# Antibody Fv substitutions against a ubiquitin Mut7-C domain-containing protein

The target is a ubiquitin Mut7-C domain-containing protein from Bacillota, possibly a single domain of it.

Target sequence: MKVEVRVFSGLESYIPGTTFGQIIPVPITEGLTGRELLTKLNIPEDKVHTFLVNGIHKDFAVILNDGDRVSLFPAVAGG

Starting Fv, numbered sequentially along each chain: VH: EVQLVESGGGLVQPGGSLRLSCAASGYTISSYFMHWVRQAPGKGLEWVGYNQLRLDITNYNEKFKGRFTISSDKSKNTAYLQMNSLRAEDTAVYYCSRQAGNKWFDYWGQGTLVTVSS VL: DIQMTQSPSSLSASVGDRVTITCRASQAIEILLAWYQQKPGKAPKLLIYSASSLETGVPSRFSGSGSGTDFTLTISSLQPEDFATYYCQELLSTEYTFGQGTKVEIK

Modelled complex:
């Protein structure tokens, strides 16, 4: 099972060598949550402002399925 | 300075196996994607696959899945391409290349030649 | 799967000529395209990344343009050291597909 992950706008620093919007096929096990995916990617949860699964904003507790498209956008600093 | 040096190429008979090495210096391979790309004599470039060691992510060109295995050894700062069940059409120069942000394949090794012949 | 088609497959040109090589993707790849130069017996060398950004140390006579599906590499005034084979590569999909190459030969 795999999900397709794209990181944007500075989250690339947690996955050195990736470019904005590049598709990264990440292996997952049955029942893996969005939160657990972030742990696997070494991306701090508090750095992710927008978590999209198949284009739809989801809670980090969502269970991911084979072939899901996950997009991650950073927290915006400041006010 | 970043350097990549491939080794382990040579003459092998069909059905045989070889392990290629890509020794890296000037950076730590475990944090970056390391790709393998091959080029048959007189032909174009063909992507083989990559490993990202820290994330435990490996991805292959479907053409090679099951016969080729990509791995890395952090302690030796070295990536490996294990090739099994070799065929004549696998004859090629094999390169490793680092993927580095939006500059992608910015460093390449010199290549190592694999010849599969009876 | 993304197919990358280069045109022409080969060309002959004289020093000083303007050379244009095209690359077409079978589906939109945004600006996630690289161009490489390869001389005989050598590893490929990155020329252009993100469709139009010039890699450090690459002469300014090289330029890239395009987005989506149609991309162009241009050499404004061909030099003797530019006779080589040129490859495009898509950088969006999980297959990282190269074009088939364009050989630039001296006339």
């Amino acid at each position: 099972m795999k999900v397709e992950v794209r990181v944007f706008s500075g989250l690339e620093s947690y996955i050195p060598g990736t470019t904005f919007g590049q598709i990264i096929p990440v292996p997952i096990t049955e029942g893996l949550t969005g939160r657990e995916l972030l742990t696997k990617l070494n991306i701090p949860e508090d750095k992710v402002h927008t978590f999209l699964v198949n284009g739809i904003h989801k809670d980090f507790a969502v269970i991911l399925n084979d072939g899901d498209r996950v997009s991650l956008f950073p927290a915006v600093a400041g006010g | 300075e970043v350097q990549l040096v491939e080794s382990g190429g040579g003459l092998v008979q069909p059905g045989g196996s070889l392990r290629l090495s890509c020794a890296a210096s000037g950076y730590t391979i475990s944090s970056y994607f390391m790709h393998w790309v091959r080029q048959a004599p007189g032909k174009g470039l063909e992507w083989v696959g990559y490993n990202q060691l820290r994330l435990d992510i490996t991805n292959y060109n479907e053409k090679f899945k099951g016969r080729f295995t990509i791995s890395s050894d952090k302690s030796k700062n070295t990536a490996y391409l294990q090739m099994n069940s070799l065929r004549a059409e696998d004859t090629a120069v094999y390169y490793c290349s680092r993927q580095a942000g939006n500059k992608w394949f910015d460093y390449w090794g010199q290549g190592t030649l694999v010849t599969v012949s009876s | 799967d993304i197919q990358m088609t280069q045109s022409p497959s080969s060309l002959s040109a004289s020093v000083g000529d303007r050379v244009t090589i095209t690359c077409r993707a079978s589906q939109a790849i945004e600006i996630l395209l690289a161009w490489y130069q390869q001389k005989p017996g050598k590893a490929p060398k990155l020329l252009i990344y993100s469709a139009s950004s010039l890699e450090t140390g690459v002469p300014s006579r090289f330029s890239g343009s395009g987005s989506g599906t149609d991309f162009t590499l241009t050499i404004s005034s061909l030099q003797p050291e530019d006779f080589a084979t040129y490859y495009c590569q898509e950088l969006l999909s999980t297959e990282y597909t190269f074009g088939q190459g364009t050989k630039v030969e001296i006339k």

All structures and binding outcomes here are computer predictions, not measurements.

Round 1. Light-chain Leu32Trp replaces a CDR-L1 leucine that packs against the target's Phe20. Introduced into this binder, it is a predicted setback for binding, and the parent stays. The variant has no reliable bound structure, so its contacts are unknown. An indole ring may be too bulky for the space beside Phe20.

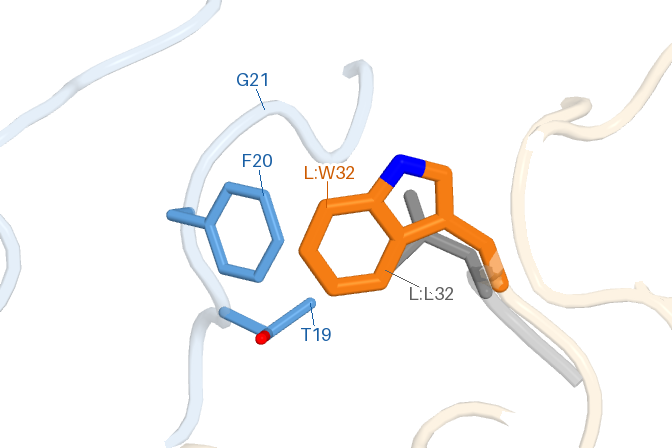
Light-chain Leu32Trp, laid onto the parent's pose beside target Thr19, Phe20 and Gly21, with the old side chain gray, the new one orange and target residues blue. In every panel, a dashed line is a polar contact in that particular model; only those that persist from model to model count as bonds in the text.

Round 2. Heavy-chain Gln52Ser + Asn102Ala and light-chain Leu32Phe are made together. Gln52 in CDR-H2 grazes the target's Pro16, Asn102 in CDR-H3 brushes its Thr18 and Thr19, and Leu32 rests on its Phe20. This binder is predicted to underperform the parent and is dropped. The model cannot place it with confidence. A second aromatic at light-chain 32 could again crowd the site, but the shortened heavy-chain residues could equally be responsible.

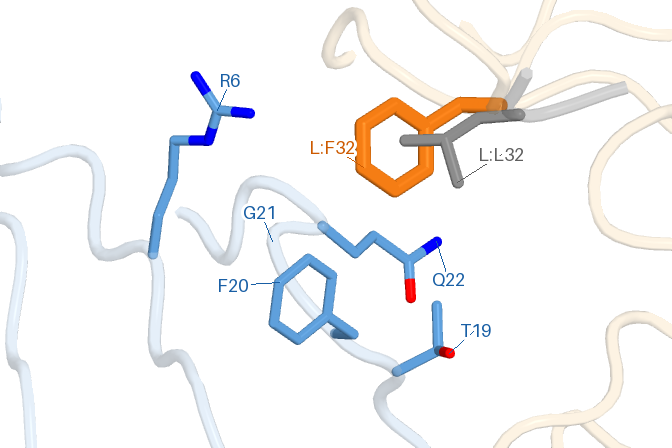
Light-chain Leu32Phe near target Arg6 and Thr19 through Gln22.

Round 3. Heavy-chain Ser31Lys + Gln99Met + Trp104Gly alters CDR-H1 and CDR-H3. Ser31 lightly touches the target's Pro16, and Trp104 lies against its Thr19. Gln99 packs on target Gly17 and hydrogen-bonds to the Gly17 backbone and to Gln22. Compared with the parent, the variant's predicted binding is worse, so it is set aside. No dependable pose emerges. Methionine cannot reproduce the amide's hydrogen bonds, though its effect is not separable from the others.

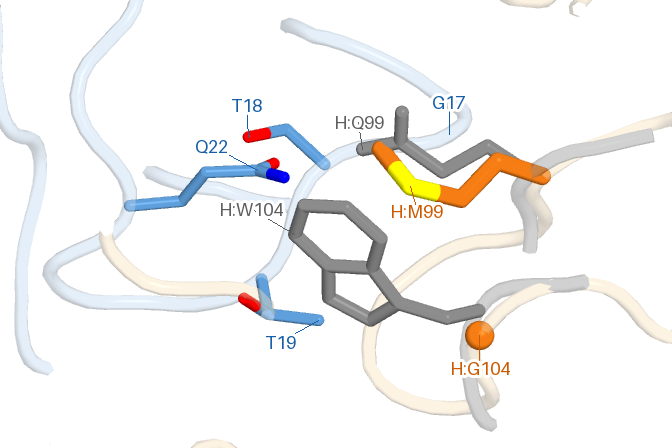
Heavy-chain Gln99Met and Trp104Gly with target Gly17, Thr18, Thr19 and Gln22.

Round 4. Heavy-chain Phe33Ile changes the CDR-H1 ring that sits against the target's Ile15, Gly17 and Ile24. Predicted affinity goes down, and Phe33 is kept. The variant's placement is uncertain. Isoleucine is also hydrophobic, so the result suggests that shape matters: a short, branched side chain probably cannot cover the same surface as a flat ring.

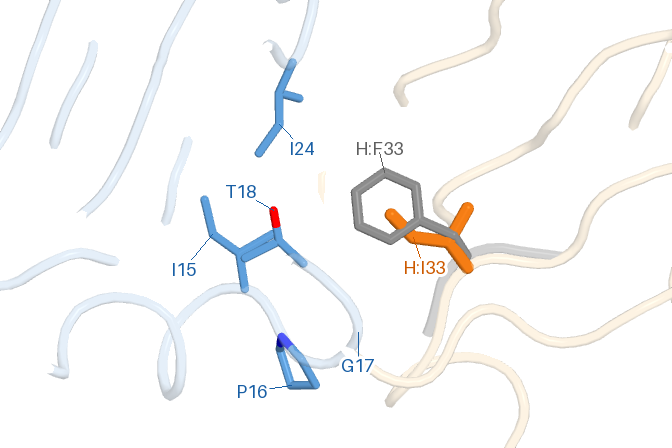
Heavy-chain Phe33Ile, laid onto the parent's pose, with target Ile15 through Thr18 and Ile24.

Round 5. Heavy-chain Asn59Ala trims a CDR-H2 residue that packs on Pro25, in a strand of the target. The substitution is a setback for modelled binding and is not retained. There is no trustworthy complex to inspect. Alanine gives up both reach and a polar amide, and either could matter here.

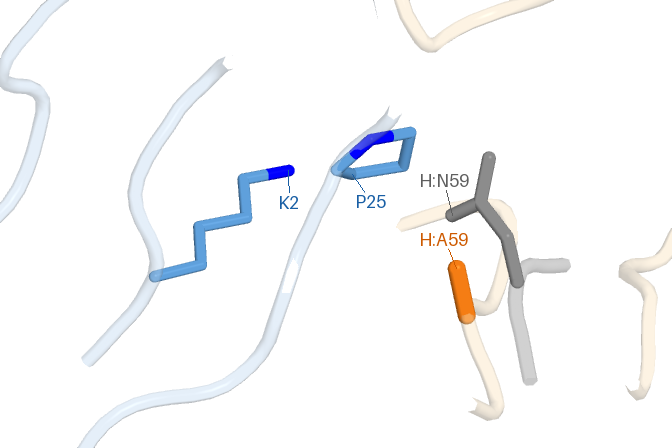
Heavy-chain Asn59Ala near target Lys2 and Pro25.

Round 6. Heavy-chain Gln99Leu changes only the glutamine that hydrogen-bonds to the target's Gly17 backbone and Gln22. The binder with Gln99Leu is expected to bind less well than the parent, which stays. Its binding mode is unresolved. Leucine is similar in size but cannot hydrogen-bond through its side chain, so it likely leaves those target groups without a partner, as methionine would in round 3.

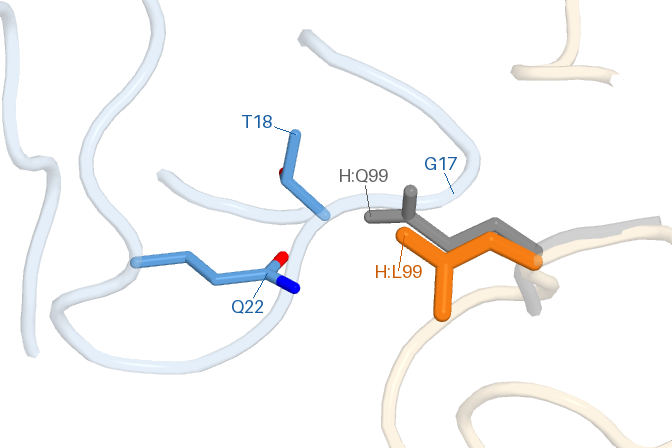
Heavy-chain Gln99Leu with target Gly17, Thr18 and Gln22.

Round 7. Heavy-chain Ser31Asn modifies the CDR-H1 position that only skims the target's Pro16. Set against the parent, the variant's computed binding is better, and it becomes the new parent. Asn31 makes the same faint contact with Pro16, so the contacts do not explain the gain.

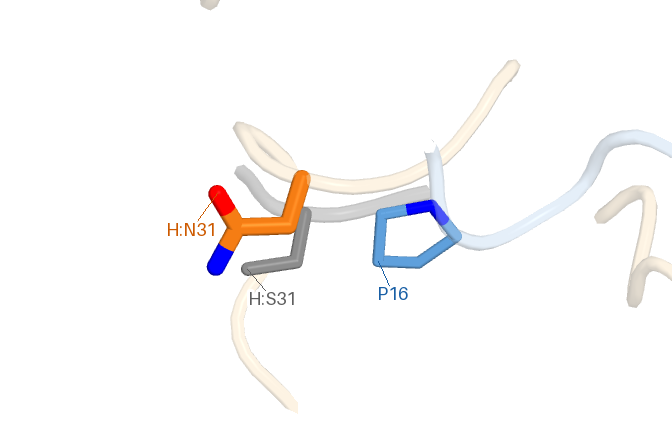
Heavy-chain Ser31Asn beside target Pro16.

Round 8. Heavy-chain Ala100Thr + Gly101Tyr and light-chain Ile31Trp enlarge three residues. In the current parent, Ala100 grazes the target's Gly17, Gly101 brushes its Gly17 through Thr19, and Ile31 lightly touches its Phe20. Predicted affinity falls sharply, and the parent is unchanged. The model finds no convincing pose. CDR-H3 runs close to the target loop here and may lack room for larger side chains, although the tryptophan could also contribute.

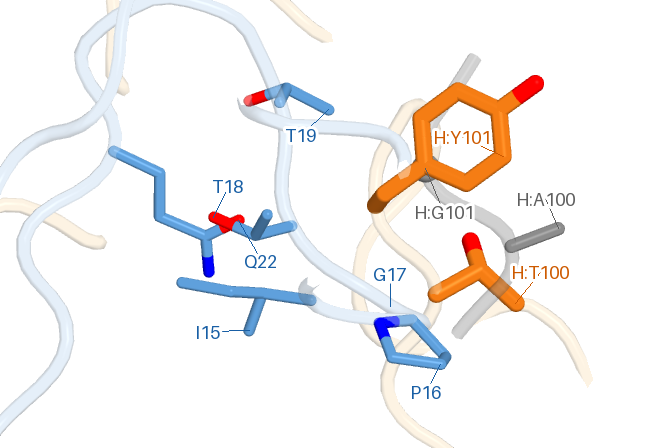
Heavy-chain Gly101Tyr and Ala100Thr with target Ile15 through Thr19 and Gln22.

Round 9. Heavy-chain Asn31Leu + Gln99His is combined with light-chain Leu32Asn. Asn31 skims the target's Pro16, Gln99 bonds to its Gly17 and Gln22, and Leu32 now only brushes its Thr19 and Phe20. The combination is a large predicted setback and is discarded. No reliable structure is obtained. Histidine can hydrogen-bond, but its rigid ring may not reach glutamine's partners; the other two substitutions remain possible causes.

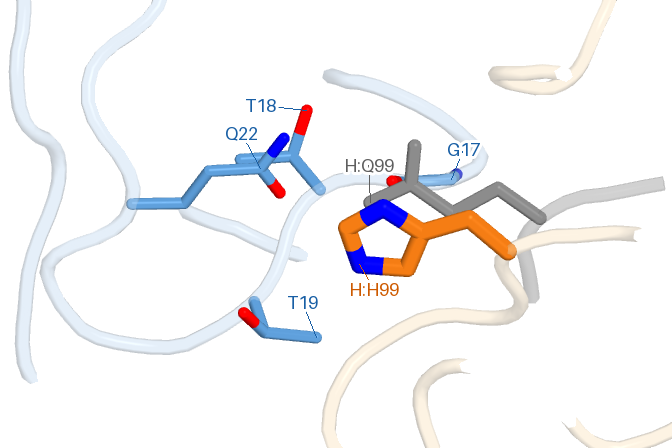
Heavy-chain Gln99His with target Gly17, Thr18, Thr19 and Gln22.

Round 10. Heavy-chain Arg54Lys replaces a CDR-H2 arginine that hydrogen-bonds to the backbone of Tyr14, in a target helix. This binder is predicted to fall far short of the parent, so Arg54 stays. Its pose cannot be settled. Because lysine preserves the positive charge, the guanidinium group's reach, flat shape or hydrogen-bonding geometry is probably what counts.

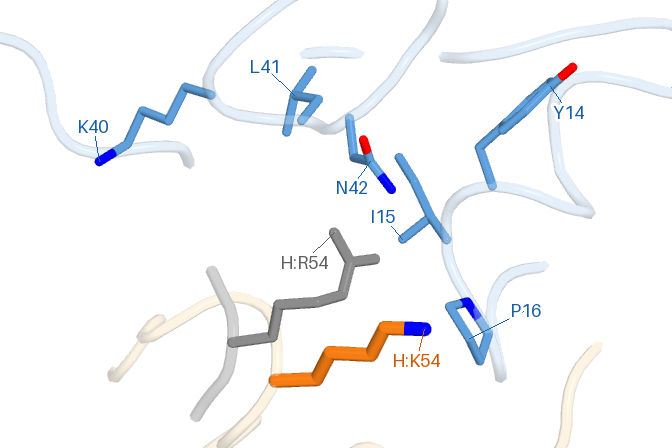
Heavy-chain Arg54Lys near target Tyr14 through Pro16 and Lys40 through Asn42.

Round 11. Heavy-chain Tyr50Leu accompanies light-chain Glu30Ala + Leu91Gln. Tyr50 in CDR-H2 grazes the target's Pro25, and Leu91 in CDR-L3 grazes its Gln22. Glu30 forms a salt bridge with target Arg6 in the starting design but has no persistent contact in this parent. The variant's modelled binding is worse than the parent's, and it is dropped. With no dependable pose and such faint original contacts, the cause is unclear.

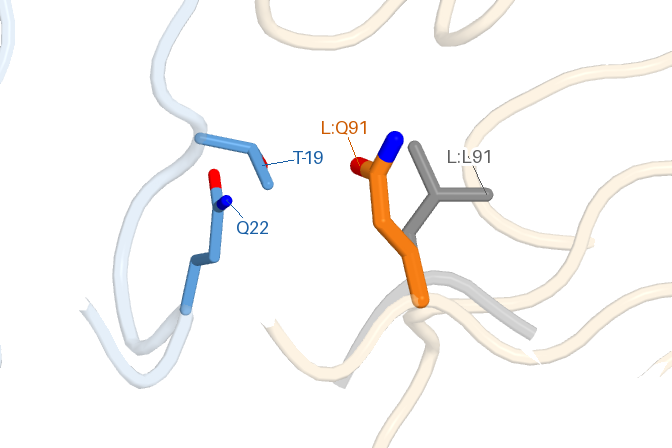
Light-chain Leu91Gln near target Thr19 and Gln22.

Round 12. Heavy-chain Asn31Phe + Tyr32Phe + Phe33Tyr changes three consecutive CDR-H1 residues. Asn31 and Tyr32 lightly touch the target's Pro16, Tyr32 also brushes its Gly17, and Phe33 packs on its Gly17, Thr18 and Ile24. Expected affinity goes down steeply, and the parent is retained. The variant cannot be placed reliably. A hydroxyl at the closely packed position 33 is one plausible cause, but this round does not isolate it.

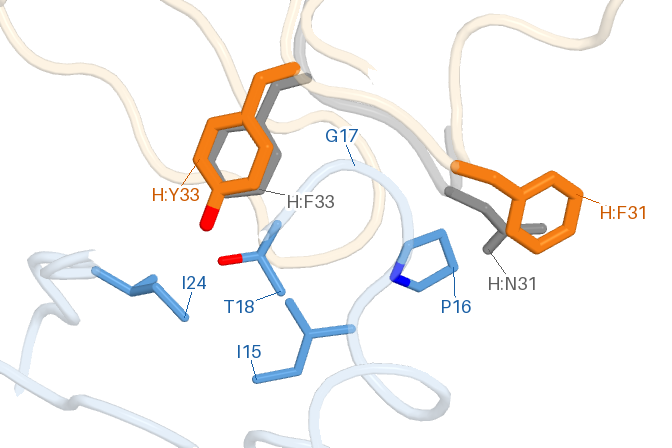
Heavy-chain Phe33Tyr and Asn31Phe with target Ile15 through Thr18 and Ile24.

Round 13. Heavy-chain Tyr32Met + Trp104Ser and light-chain Tyr96Gln replace three aromatics. Tyr32 skims the target's Pro16 and Gly17, Trp104 now only grazes its Thr19, and Tyr96 in CDR-L3 hydrogen-bonds to its Gln22. Together they are a large predicted improvement for binding, and all three enter the parent. Met32 keeps the faint contacts, Ser104 makes no lasting contact, and Gln96 merely brushes Gln22. Elsewhere, heavy-chain Ile57 gains packing on target Ile24, while heavy-chain Asn59 and Asn102 gain hydrogen bonds to the backbones of target Pro25 and Phe20, respectively. Light-chain Thr94 loses its packing on target Ile23. Removing bulk may let neighbouring loops settle against the target, but no single substitution can be credited.

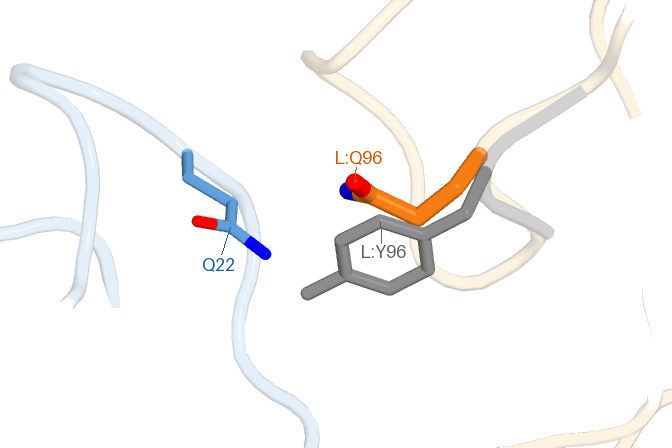
Light-chain Tyr96Gln beside target Gln22.

Round 14. Heavy-chain Phe33Tyr alone adds a hydroxyl to a ring that now packs on the target's Ile15 through Thr18 and Ile24. The binder with Phe33Tyr is predicted to underperform the parent by a wide margin and is dropped. Tyr33 still packs on Gly17 and Thr18 and hydrogen-bonds to Thr18, but loses Ile15, Pro16 and Ile24. Heavy-chain Gln99 and the Gly101 backbone gain hydrogen bonds to target Thr19. The hydroxyl appears to shift the ring off its hydrophobic patch, a loss the new polar contacts do not repay.

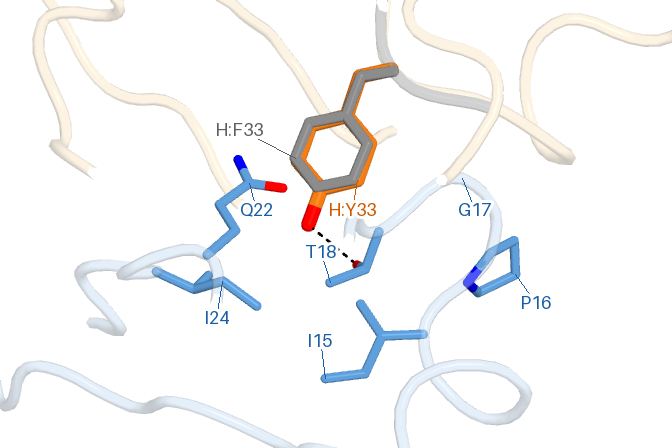
Heavy-chain Phe33Tyr with target Ile15 through Thr18, Gln22 and Ile24.

Round 15. Heavy-chain Phe33Tyr + Gln52Glu + Leu55Phe adds two CDR-H2 substitutions to the same ring change. In the parent, Phe33 covers the target's Ile15 through Thr18 and Ile24, Gln52 hydrogen-bonds to its Pro16 backbone, and Leu55 packs on its Ile15 and Leu41. The variant's computed binding is far worse than the parent's, so none is kept. Tyr33 again packs only on Gly17 and Thr18, and Glu52, whose carboxylate cannot donate to a backbone carbonyl, just grazes Pro16. Phe55 extends its contacts to target Lys40 and Asn42, and heavy-chain Gln99 bonds to target Thr19, but heavy-chain Ile57 leaves target Ile24. Given round 14, Tyr33 could account for the decline, leaving the other two unresolved.

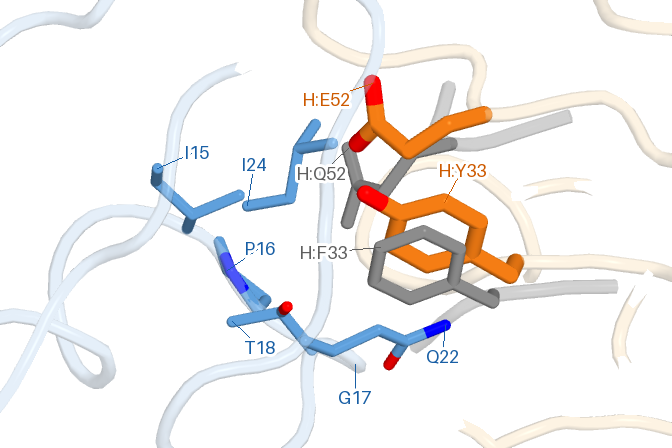
Heavy-chain Phe33Tyr and Gln52Glu with target Ile15 through Thr18, Gln22 and Ile24.

Round 16. Heavy-chain Asn59Val replaces an asparagine that now hydrogen-bonds to the target's Lys2 and Pro25 backbone while packing on Pro25. Predicted affinity drops greatly, and Asn59 stays. Val59 keeps the packing but not the hydrogen bonds. Heavy-chain Ile57 gains packing on target Pro25 and Val26, and heavy-chain Arg54 bonds to the target's Tyr14 backbone, but heavy-chain Phe33, Gln52 and Arg54 lose their packing or bonding at target Pro16. Together with the alanine result, this suggests that the amide helps hold CDR-H2 in place.

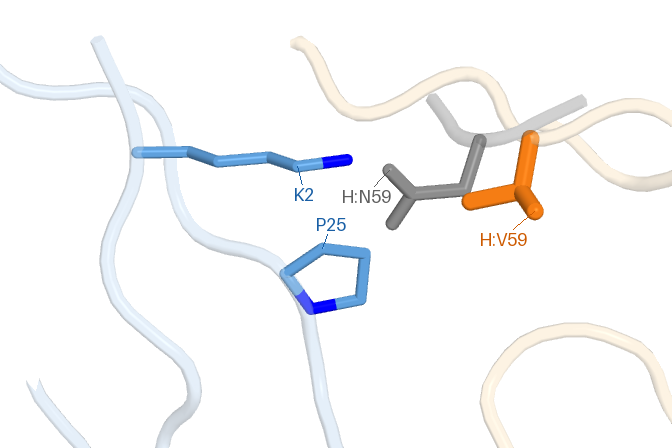
Heavy-chain Asn59Val near target Lys2 and Pro25.

The best design is the round 13 variant, carrying heavy-chain Ser31Asn + Tyr32Met + Trp104Ser and light-chain Tyr96Gln. It is predicted to bind far better than the starting Fv, with moderate confidence in the modelled interface.

Final sequence: VH: EVQLVESGGGLVQPGGSLRLSCAASGYTISNMFMHWVRQAPGKGLEWVGYNQLRLDITNYNEKFKGRFTISSDKSKNTAYLQMNSLRAEDTAVYYCSRQAGNKSFDYWGQGTLVTVSS VL: DIQMTQSPSSLSASVGDRVTITCRASQAIEILLAWYQQKPGKAPKLLIYSASSLETGVPSRFSGSGSGTDFTLTISSLQPEDFATYYCQELLSTEQTFGQGTKVEIK

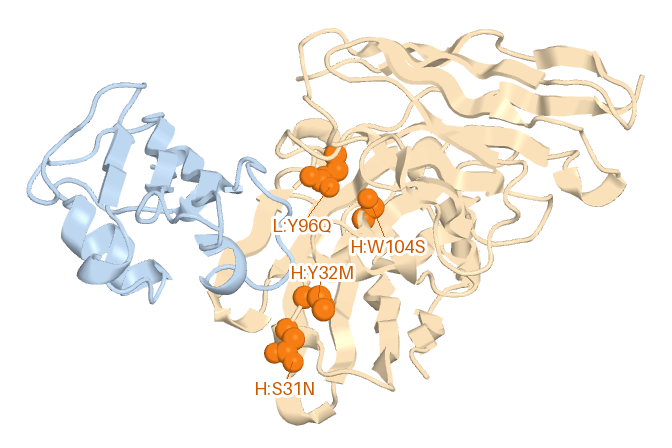
The final complex, with the target pale blue, the binder pale orange and side chains that differ from the start shown as orange spheres.

The predictions favor a binder that closely follows the target's Ile15 to Ile23 loop and the adjoining strand. On the heavy chain, they favor phenylalanine at 33 over the target's Ile15 and Ile24, asparagine at 59 for its Lys2 and Pro25, glutamine at 99 for its Gly17 and Gln22, and arginine at 54 near its Tyr14 and Pro16. Heavy-chain Leu55 and Ile57 add hydrophobic packing, while Gln52, Gly101 and Asn102 bond to the target loop's backbone, though none of these is tested alone. On the light chain, aliphatic Ile31 and Leu32 cover target Phe20, Glu30 pairs with target Arg6, Leu92 packs and bonds backbone to backbone with target Ile23, and Thr94 rests on target Pro25.

The predictions also favor asparagine over serine at heavy-chain 31 and, as a set, smaller replacements for the aromatics at heavy-chain 32 and 104 and light-chain 96. They argue against tyrosine or isoleucine at heavy-chain 33, lysine at heavy-chain 54, nonpolar side chains at heavy-chain 59 or 99, and tryptophan at light-chain 32.